# Side-chain swaps in a nanobody against a Bacteroides fragilis acyltransferase

The target is an acyltransferase from Bacteroides fragilis, or possibly one domain of it.

Target sequence: MFSHLITIGNNVTITHSTLIAHDASTKRPLGYSKVGKITIGDDVFIGHGSIILGNTSIGNKVIIGAGSVVCKNIPENSVACGNPIRIICTYDEYIKKNKTLLQNSPVSNILFSQKSSKDKEEQAGLLLNKWGYDL

Starting nanobody, numbered sequentially rather than by an antibody scheme: EVQLVESGGGLVQTGDSLRLSCAASGSVSVFLYMAWFRQAPGKQRELVARVDYNDDIDYADFAKVRFTISRDTAKQTVYLQMSSLRPEDTAVYYCAVYYNSRDYWGQGTQVTVSS

The predicted pose of the binder on its target:
């Protein structure tokens, strides 16, 4: 609804999330609904089940954790989550940490669509109370 | 590019109050933090106060009681209210903001507290 108020940049992944540019909370008492633009930059990942409120901007190189409520602007180079949203670390820090973990964690280089039952069992067997990485 | 302009420094007497302001300009809508630092002659630059995106505030021990940091996000301005000033508060006060993996610094404003 109100998609003309929404701008989304390049390389953006939005996972089962809701963008709310229209807010009727003021309709009854004031006769008018609130509306606000939503602007999302480049290289953004929005985790499952998040809600993006109107009058917000999300900068470039941002990761929004699952189940978050974006109720204020998110600067570029950020990892954020929660309700209300909070900054956890920078995007660069998050990627650096994960690059290090990638070197010391189980990695599958077989696309999911090409995995055999044996490939899946082997992957599952390596993931014991830890993250792994999948092509 | 971010540009910072500090103001409000000057010569005051022991016990006076002073309010520093720092306005940020540029095409940036929000900073990860805004802060005040100071540098007295012959000493290293030290944090005075910082307010981050989460509205968490960090004060240096010497500032906790007498100084208050605040910000106006609509004006992209950070303030330092200094009260009960002492001669040891004499320093150049620098505004800093953090954006795009780097700090940006103002030119500094002199605060001088006489006996």
């Amino acid at each position: 609804m109100f998609s003309h108020l929404i701008t989304i940049g390049n390389n953006v992944t939005i996972t089962h999330s809701t963008l709310i540019a229209h807010d009727a909370s003021t309709k009854r008492p004031l006769g008018y609904s609130k509306v606000g633009k939503i602007t999302i930059g480049d290289d953004v990942f929005i985790g499952h089940g998040s809600i993006i409120l109107g009058n917000t901007s999300i900068g470039n190189k941002v990761i929004i954790g699952a189940g978050s409520v974006v109720c204020k602007n998110i600067p570029e180079n950020s990892v954020a989550c929660g309700n209300p949203i909070r900054i956890i670390c920078t995007y660069d820090e998050y990627i650096k940490k994960n690059k290090t973990l990638l070197q010391n964690s189980p990695v599958s280089n077989i696309l999911f669509s090409q995995k055999s039952s044996k490939d899946k069992e082997e992957q599952a067997g390596l993931l014991l109370n830890k993250w792994g990485y999948d092509l | 590019e971010v540009q910072l302009v500090e103001s409000g420094g000057g010569l005051v007497q022991t016990g006076d109050s002073l309010r520093l302001s720092c306005a940020a300009s540029g095409s940036v809508s929000v900073f990860l933090y805004m802060a005040w630092f100071r540098q007295a002659p012959g000493k290293q630059r030290e944090l005075v106060a910082r307010v981050d995106y989460n509205d968490d505030i960090d004060y240096a021990d010497f500032a906790k009681v007498r100084f208050t940091i605040s910000r106006d996000t609509a004006k992209q301005t950070v303030y330092l209210q200094m009260s009960s000033l002492r001669p040891e508060d004499t320093a150049v006060y620098y505004c800093a903001v953090y954006y795009n993996s780097r700090d940006y610094w103002g030119q500094g404003t002199q605060v001088t507290v006489s006996s």

All structures and binding outcomes here are computed predictions, and none has been checked by experiment.

1. The starting nanobody serves as the current lead, and the first mutant makes two swaps in it, L32D in CDR1 and S101Q in CDR3. The lead cannot be placed reliably on the target, so neither old residue has known contacts. Predicted affinity falls. The mutant has no dependable pose either. Aspartate puts a charge where leucine offers a nonpolar surface, which could be costly, but its effect cannot be separated from that of the glutamine.

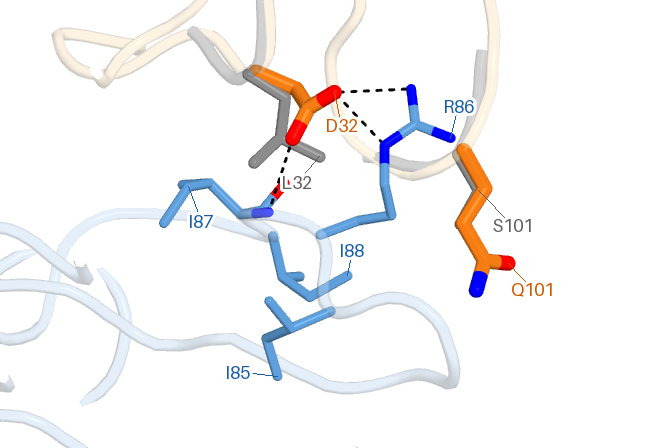
L32D and S101Q with target I85, R86, I87 and I88, the old binder laid onto the new pose; old side chains are gray, new ones orange and target residues blue. Dashes in these pictures mark polar contacts in a single prediction; the discussion ignores those that don't recur across predictions.

2. D56Y in CDR2 is paired with S101R in CDR3, replacing two small polar residues whose partners are unknown. The predicted effect is negative. The swaps add bulk and shift the binder's charge in the positive direction, but no trustworthy interface emerges to show whether either change is responsible.

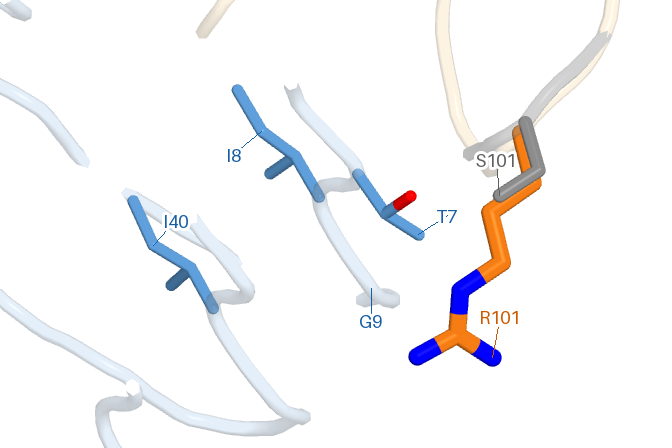
S101R with target T7, I8, G9 and I40, the old binder laid onto the new pose.

3. V30I lengthens a branched side chain in CDR1, while S101Y puts an aromatic ring in CDR3. Neither V30 nor S101 has an assigned contact. This pair is predicted to be harmful. Larger side chains can bury more surface when a matching site is available, but here the binder's placement stays uncertain and the cause of the loss is unclear.

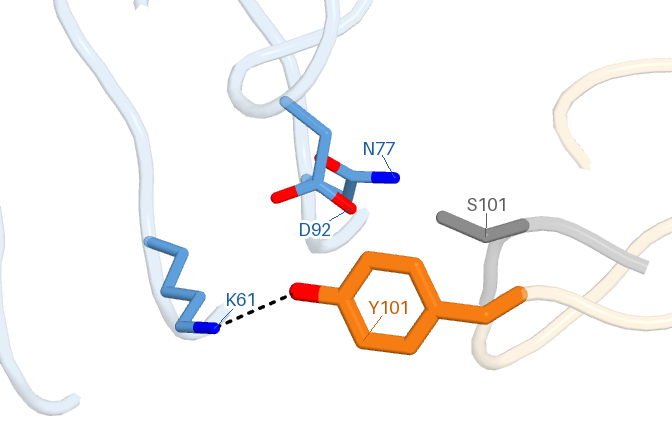
S101Y with target K61, N77 and D92.

4. Both swaps lie in CDR2: Y53T trades a ring for a short polar branch, and D55E extends an acid by one carbon. What the old residues touch is undetermined. The result is a predicted loss. No reliable contacts appear, so the idea that threonine supplies too little packing surface is only a conjecture.

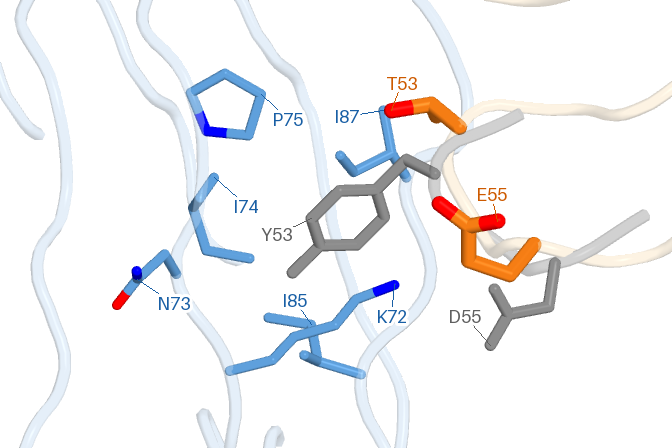
Y53T and D55E with target K72, N73, I74, P75, I85 and I87.

5. Y53R in CDR2 and Y98T in CDR3 replace two tyrosines, neither with an established partner. Predicted affinity drops below that of the current lead. Arginine has reach but is more flexible than tyrosine and carries a charge, while threonine is much smaller. With the binding mode still unsettled, the loss cannot be assigned to either.

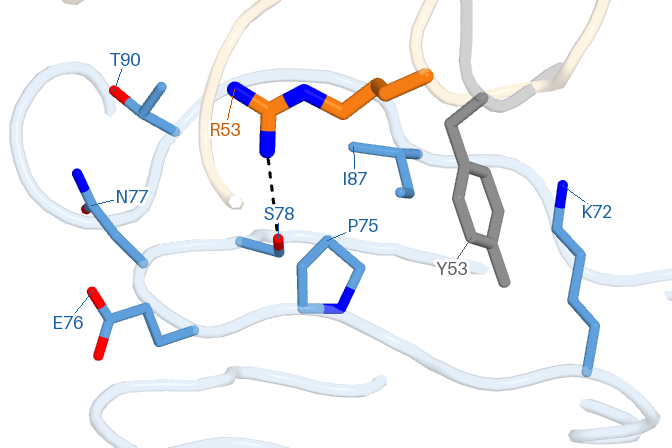
Y53R with target K72, P75, E76, N77, S78, I87 and T90.

6. This mutant adds a tyrosine to CDR2 through D55Y and removes one from CDR3 through Y98R. The surroundings of D55 and Y98 on the target are unknown. Together the swaps have a negative predicted effect. They make the binder more positive without giving it a well-defined position, so there are no contacts to explain the result.

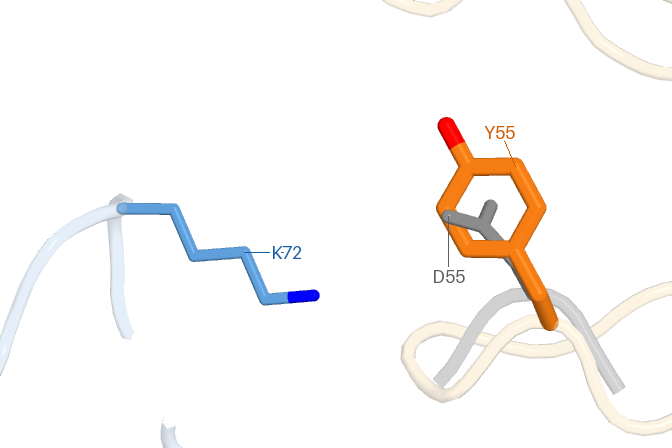
D55Y with target K72.

7. Y53L and D56T take an aromatic ring and a negative charge out of CDR2, again at positions with no defined contacts. A predicted loss follows. Leucine keeps some of tyrosine's nonpolar bulk but lacks its hydroxyl, and threonine cannot form a salt bridge. Either difference might matter, though the modelled complex is too uncertain to tell.

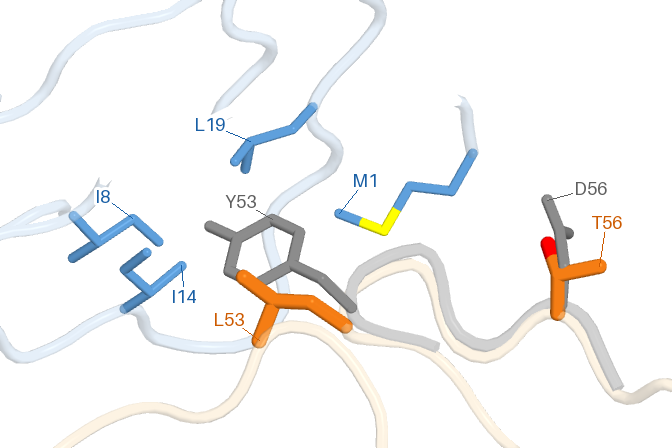
Y53L and D56T with target M1, I8, I14 and L19, the old binder laid onto the new pose.

8. S29D introduces an acid into CDR1, and Y53N puts a small amide in CDR2. Neither old residue can be matched to a target partner. Predicted affinity falls, and the mutant finds no convincing pose. Every mutant so far that replaces Y53 fares worse, which suggests that the tyrosine is useful, although each also carries a second swap.

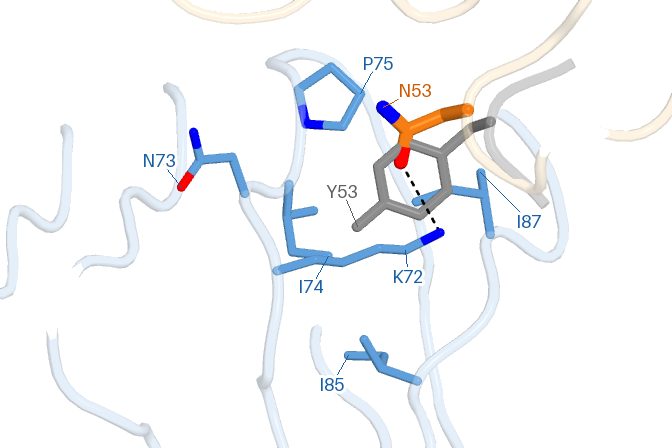
Y53N with target K72, N73, I74, P75, I85 and I87.

9. V30T adds a hydroxyl to CDR1 with little change of shape, and Y99R exchanges a ring for a long cation in CDR3. The contacts of V30 and Y99 are unresolved. Predicted affinity is about unchanged, so the starting nanobody remains the current lead. The mutant is not placed with any certainty either, and a neutral result between two such designs says little about what an interface would need.

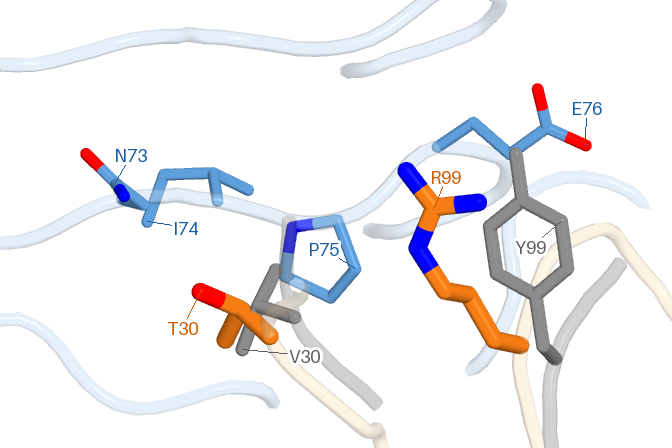
V30T and Y99R with target N73, I74, P75 and E76.

10. L32I moves the branch point of a CDR1 side chain, and S101Y enlarges one in CDR3. As before, the old residues have no known partners. The combination is predicted to be harmful, and it yields no credible interface. Both mutants containing S101Y lose ground, which casts suspicion on that swap without isolating it.

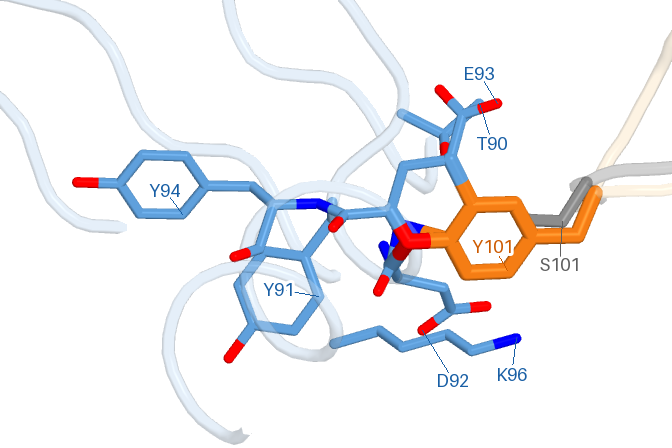
S101Y with target T90, Y91, D92, E93, Y94 and K96, the old binder laid onto the new pose.

11. L32H places a polar ring in CDR1, and Y98S shrinks a side chain in CDR3. Neither L32 nor Y98 has an assigned contact. Predicted affinity rises sharply, and this mutant becomes the current lead. The binder now has a well-defined pose, in which its H32 rests against target P75 and S78 and hydrogen bonds to the backbone of target E76. Its S98 makes no consistent contact. Histidine plausibly suits this spot because it can both pack against proline and satisfy an exposed backbone group, a combination that leucine, isoleucine and aspartate do not offer. Serine may help indirectly by making room or letting CDR3 settle, so the credit belongs to the pair.

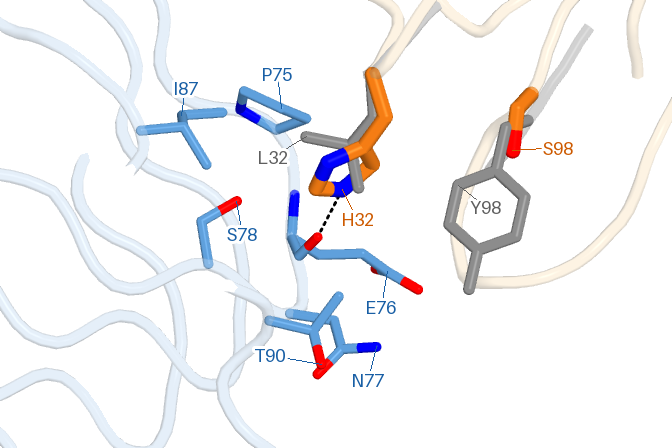
L32H and Y98S with target P75, E76, N77, S78, I87 and T90.

12. S29N and H32G both alter CDR1. In the current lead, S29 only grazes target N73, while H32 lies against target P75 and S78 and bonds to the E76 backbone. The predicted loss is large, and the swaps are dropped. The mutant no longer has a reliable position on the target. Glycine removes the ring's packing and hydrogen bonding and also loosens the loop, making it the likelier cause, though N29 may contribute.

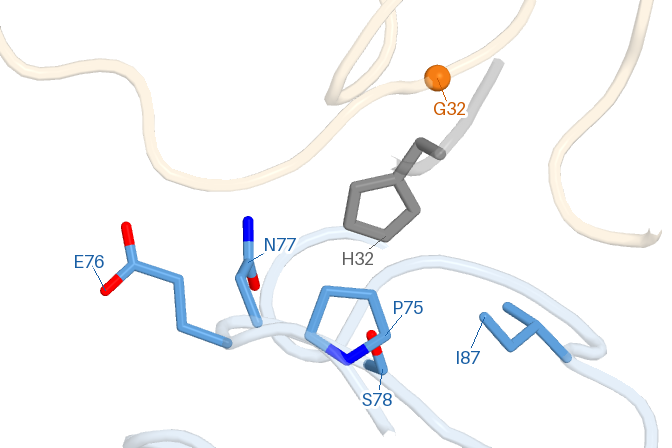
H32G with target P75, E76, N77, S78 and I87.

13. Y53F removes a hydroxyl from CDR2, and N54G removes the neighboring side chain. Binder Y53 sits against target K72, N73, P75 and I87 and hydrogen bonds to the N73 backbone. Binder N54 leans on target R86 and bonds to the I87 backbone. The predicted effect is strongly negative, and the lead is kept. The defined pose disappears even though phenylalanine preserves the ring. This suggests that aromatic packing alone is not enough and that the bonds to the target backbone hold CDR2 in register. Added flexibility from glycine could also play a part, and neither swap is tested alone.

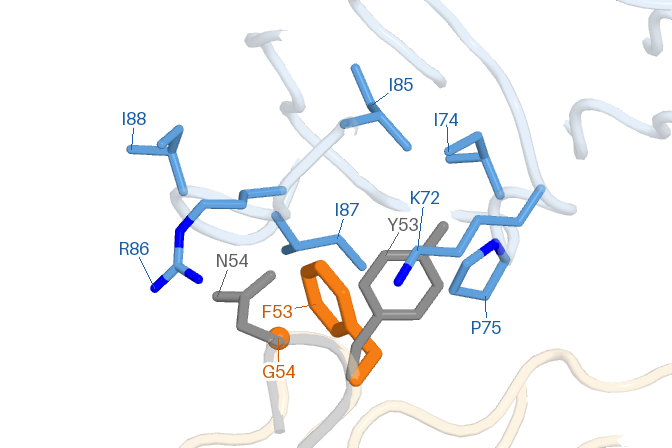
Y53F and N54G with target K72, I74, P75, I85, R86, I87 and I88, the mutant laid onto the earlier design's pose.

14. V30A in CDR1 and N100S in CDR3 each shorten a side chain. Binder V30 touches target N73 and P75, and binder N100 both contacts and hydrogen bonds to target E76. The pair is predicted to be helpful, and both swaps join the current lead. A30 and S100 keep the same partners as their predecessors, while the contacts change elsewhere. Binder S29 gains a hydrogen bond to target S57, and binder H32 moves its backbone bond from target E76 to N77. The smaller residues may let the loops seat more comfortably against the target.

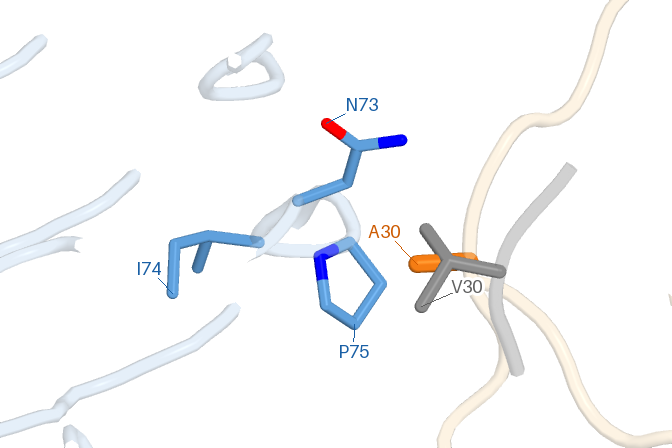
V30A with target N73, I74 and P75.

15. Y99H and S101T flank S100 in CDR3. Binder Y99 lies against target P75 and E76 and hydrogen bonds to E76, while binder S101 bonds to target N77. The result is a predicted gain, and the mutant takes over as the current lead. H99 retains only the packing against P75, and T101 merely brushes target N77 and D92. Hydrogen bonds are lost, so the contacts do not explain the gain. Perhaps those bonds are worth little in competition with water, or the new residues favor a better loop shape.

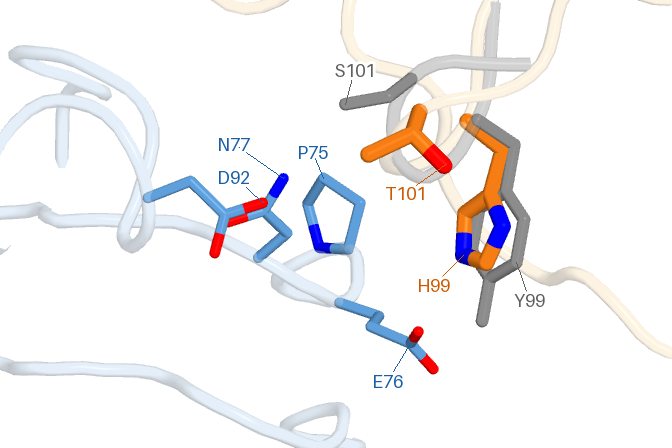
Y99H and S101T with target P75, E76, N77 and D92.

16. I57T makes a CDR2 position more polar, and S100N returns asparagine to CDR3. Binder I57 has no persistent contact with the target, whereas S100 touches and hydrogen bonds to target E76. Predicted affinity falls, and the lead stands. T57 likewise has no regular partner, while N100 packs and bonds with both E76 and N77 of the target. The wider contact therefore does not account for the result. Asparagine may fit with some strain, or losing isoleucine may weaken the support beneath CDR2.

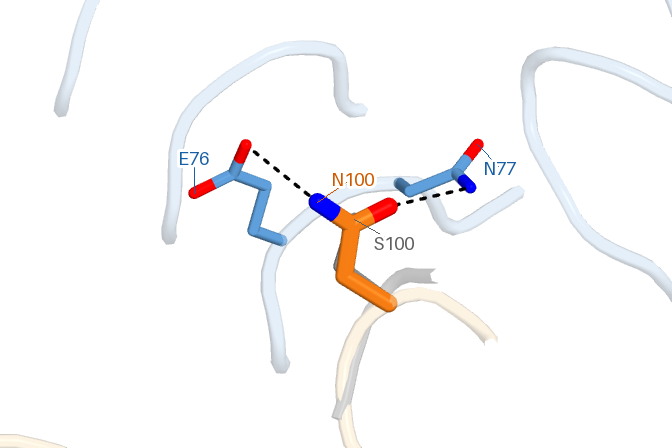
S100N with target E76 and N77.

The best design overall is mutant 15, which carries V30A, L32H, Y98S, Y99H, N100S and S101T. It has a confidently modelled interface and shows a large predicted gain over the starting nanobody.

Final sequence: EVQLVESGGGLVQTGDSLRLSCAASGSVSAFHYMAWFRQAPGKQRELVARVDYNDDIDYADFAKVRFTISRDTAKQTVYLQMSSLRPEDTAVYYCAVSHSTRDYWGQGTQVTVSS

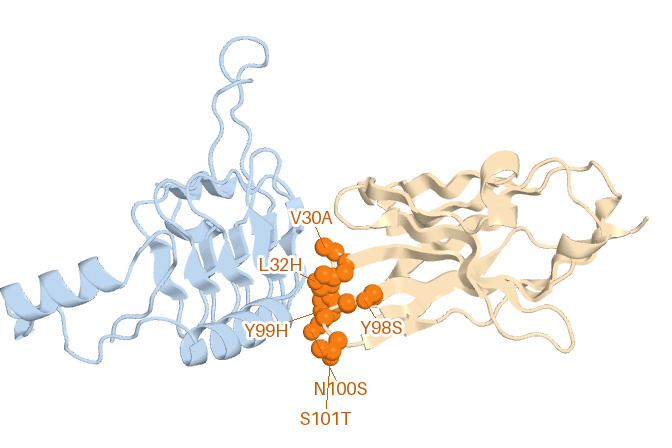
The whole final complex, with the target in pale blue, the binder in pale orange and the side chains that differ from the start as orange spheres.

The predictions favor a binder that gathers around the target loop from K72 to N77 and reaches the strand residues S57, S78, R86 and I87. Target P75 is the center of the packing, met by binder A30, H32, Y53 and H99. Around it, hydrogen bonds to the target backbone appear to fix the orientation.

In CDR1, the favored residue at position 32 is histidine, a compact ring that can also hydrogen bond to target S78 and the N77 backbone. Small residues accompany it: alanine at 30, and serine at 29, which bonds to target S57 and N73. In CDR2, the predictions favor tyrosine at 53 for its broad packing and its bond to the target N73 backbone, and asparagine at 54 for its bond to the target I87 backbone. An aspartate at 56 forms a salt bridge with target R86. In CDR3, they favor modest side chains: serine at 98, histidine at 99, serine at 100 bonded to target E76, and threonine at 101 on the edge of the interface.

The changes to avoid, according to the predictions, are above all those that strip the hydrogen-bonding groups from binder positions 32, 53 and 54. Mutants with long or bulky residues at 101 also fare poorly, although these are tried only in the starting nanobody. Extra hydrogen bonds from CDR3 to target E76 and N77 do not by themselves signal higher predicted affinity. Because every mutant carries two swaps, these preferences are best supported as a combination and are less certain one residue at a time.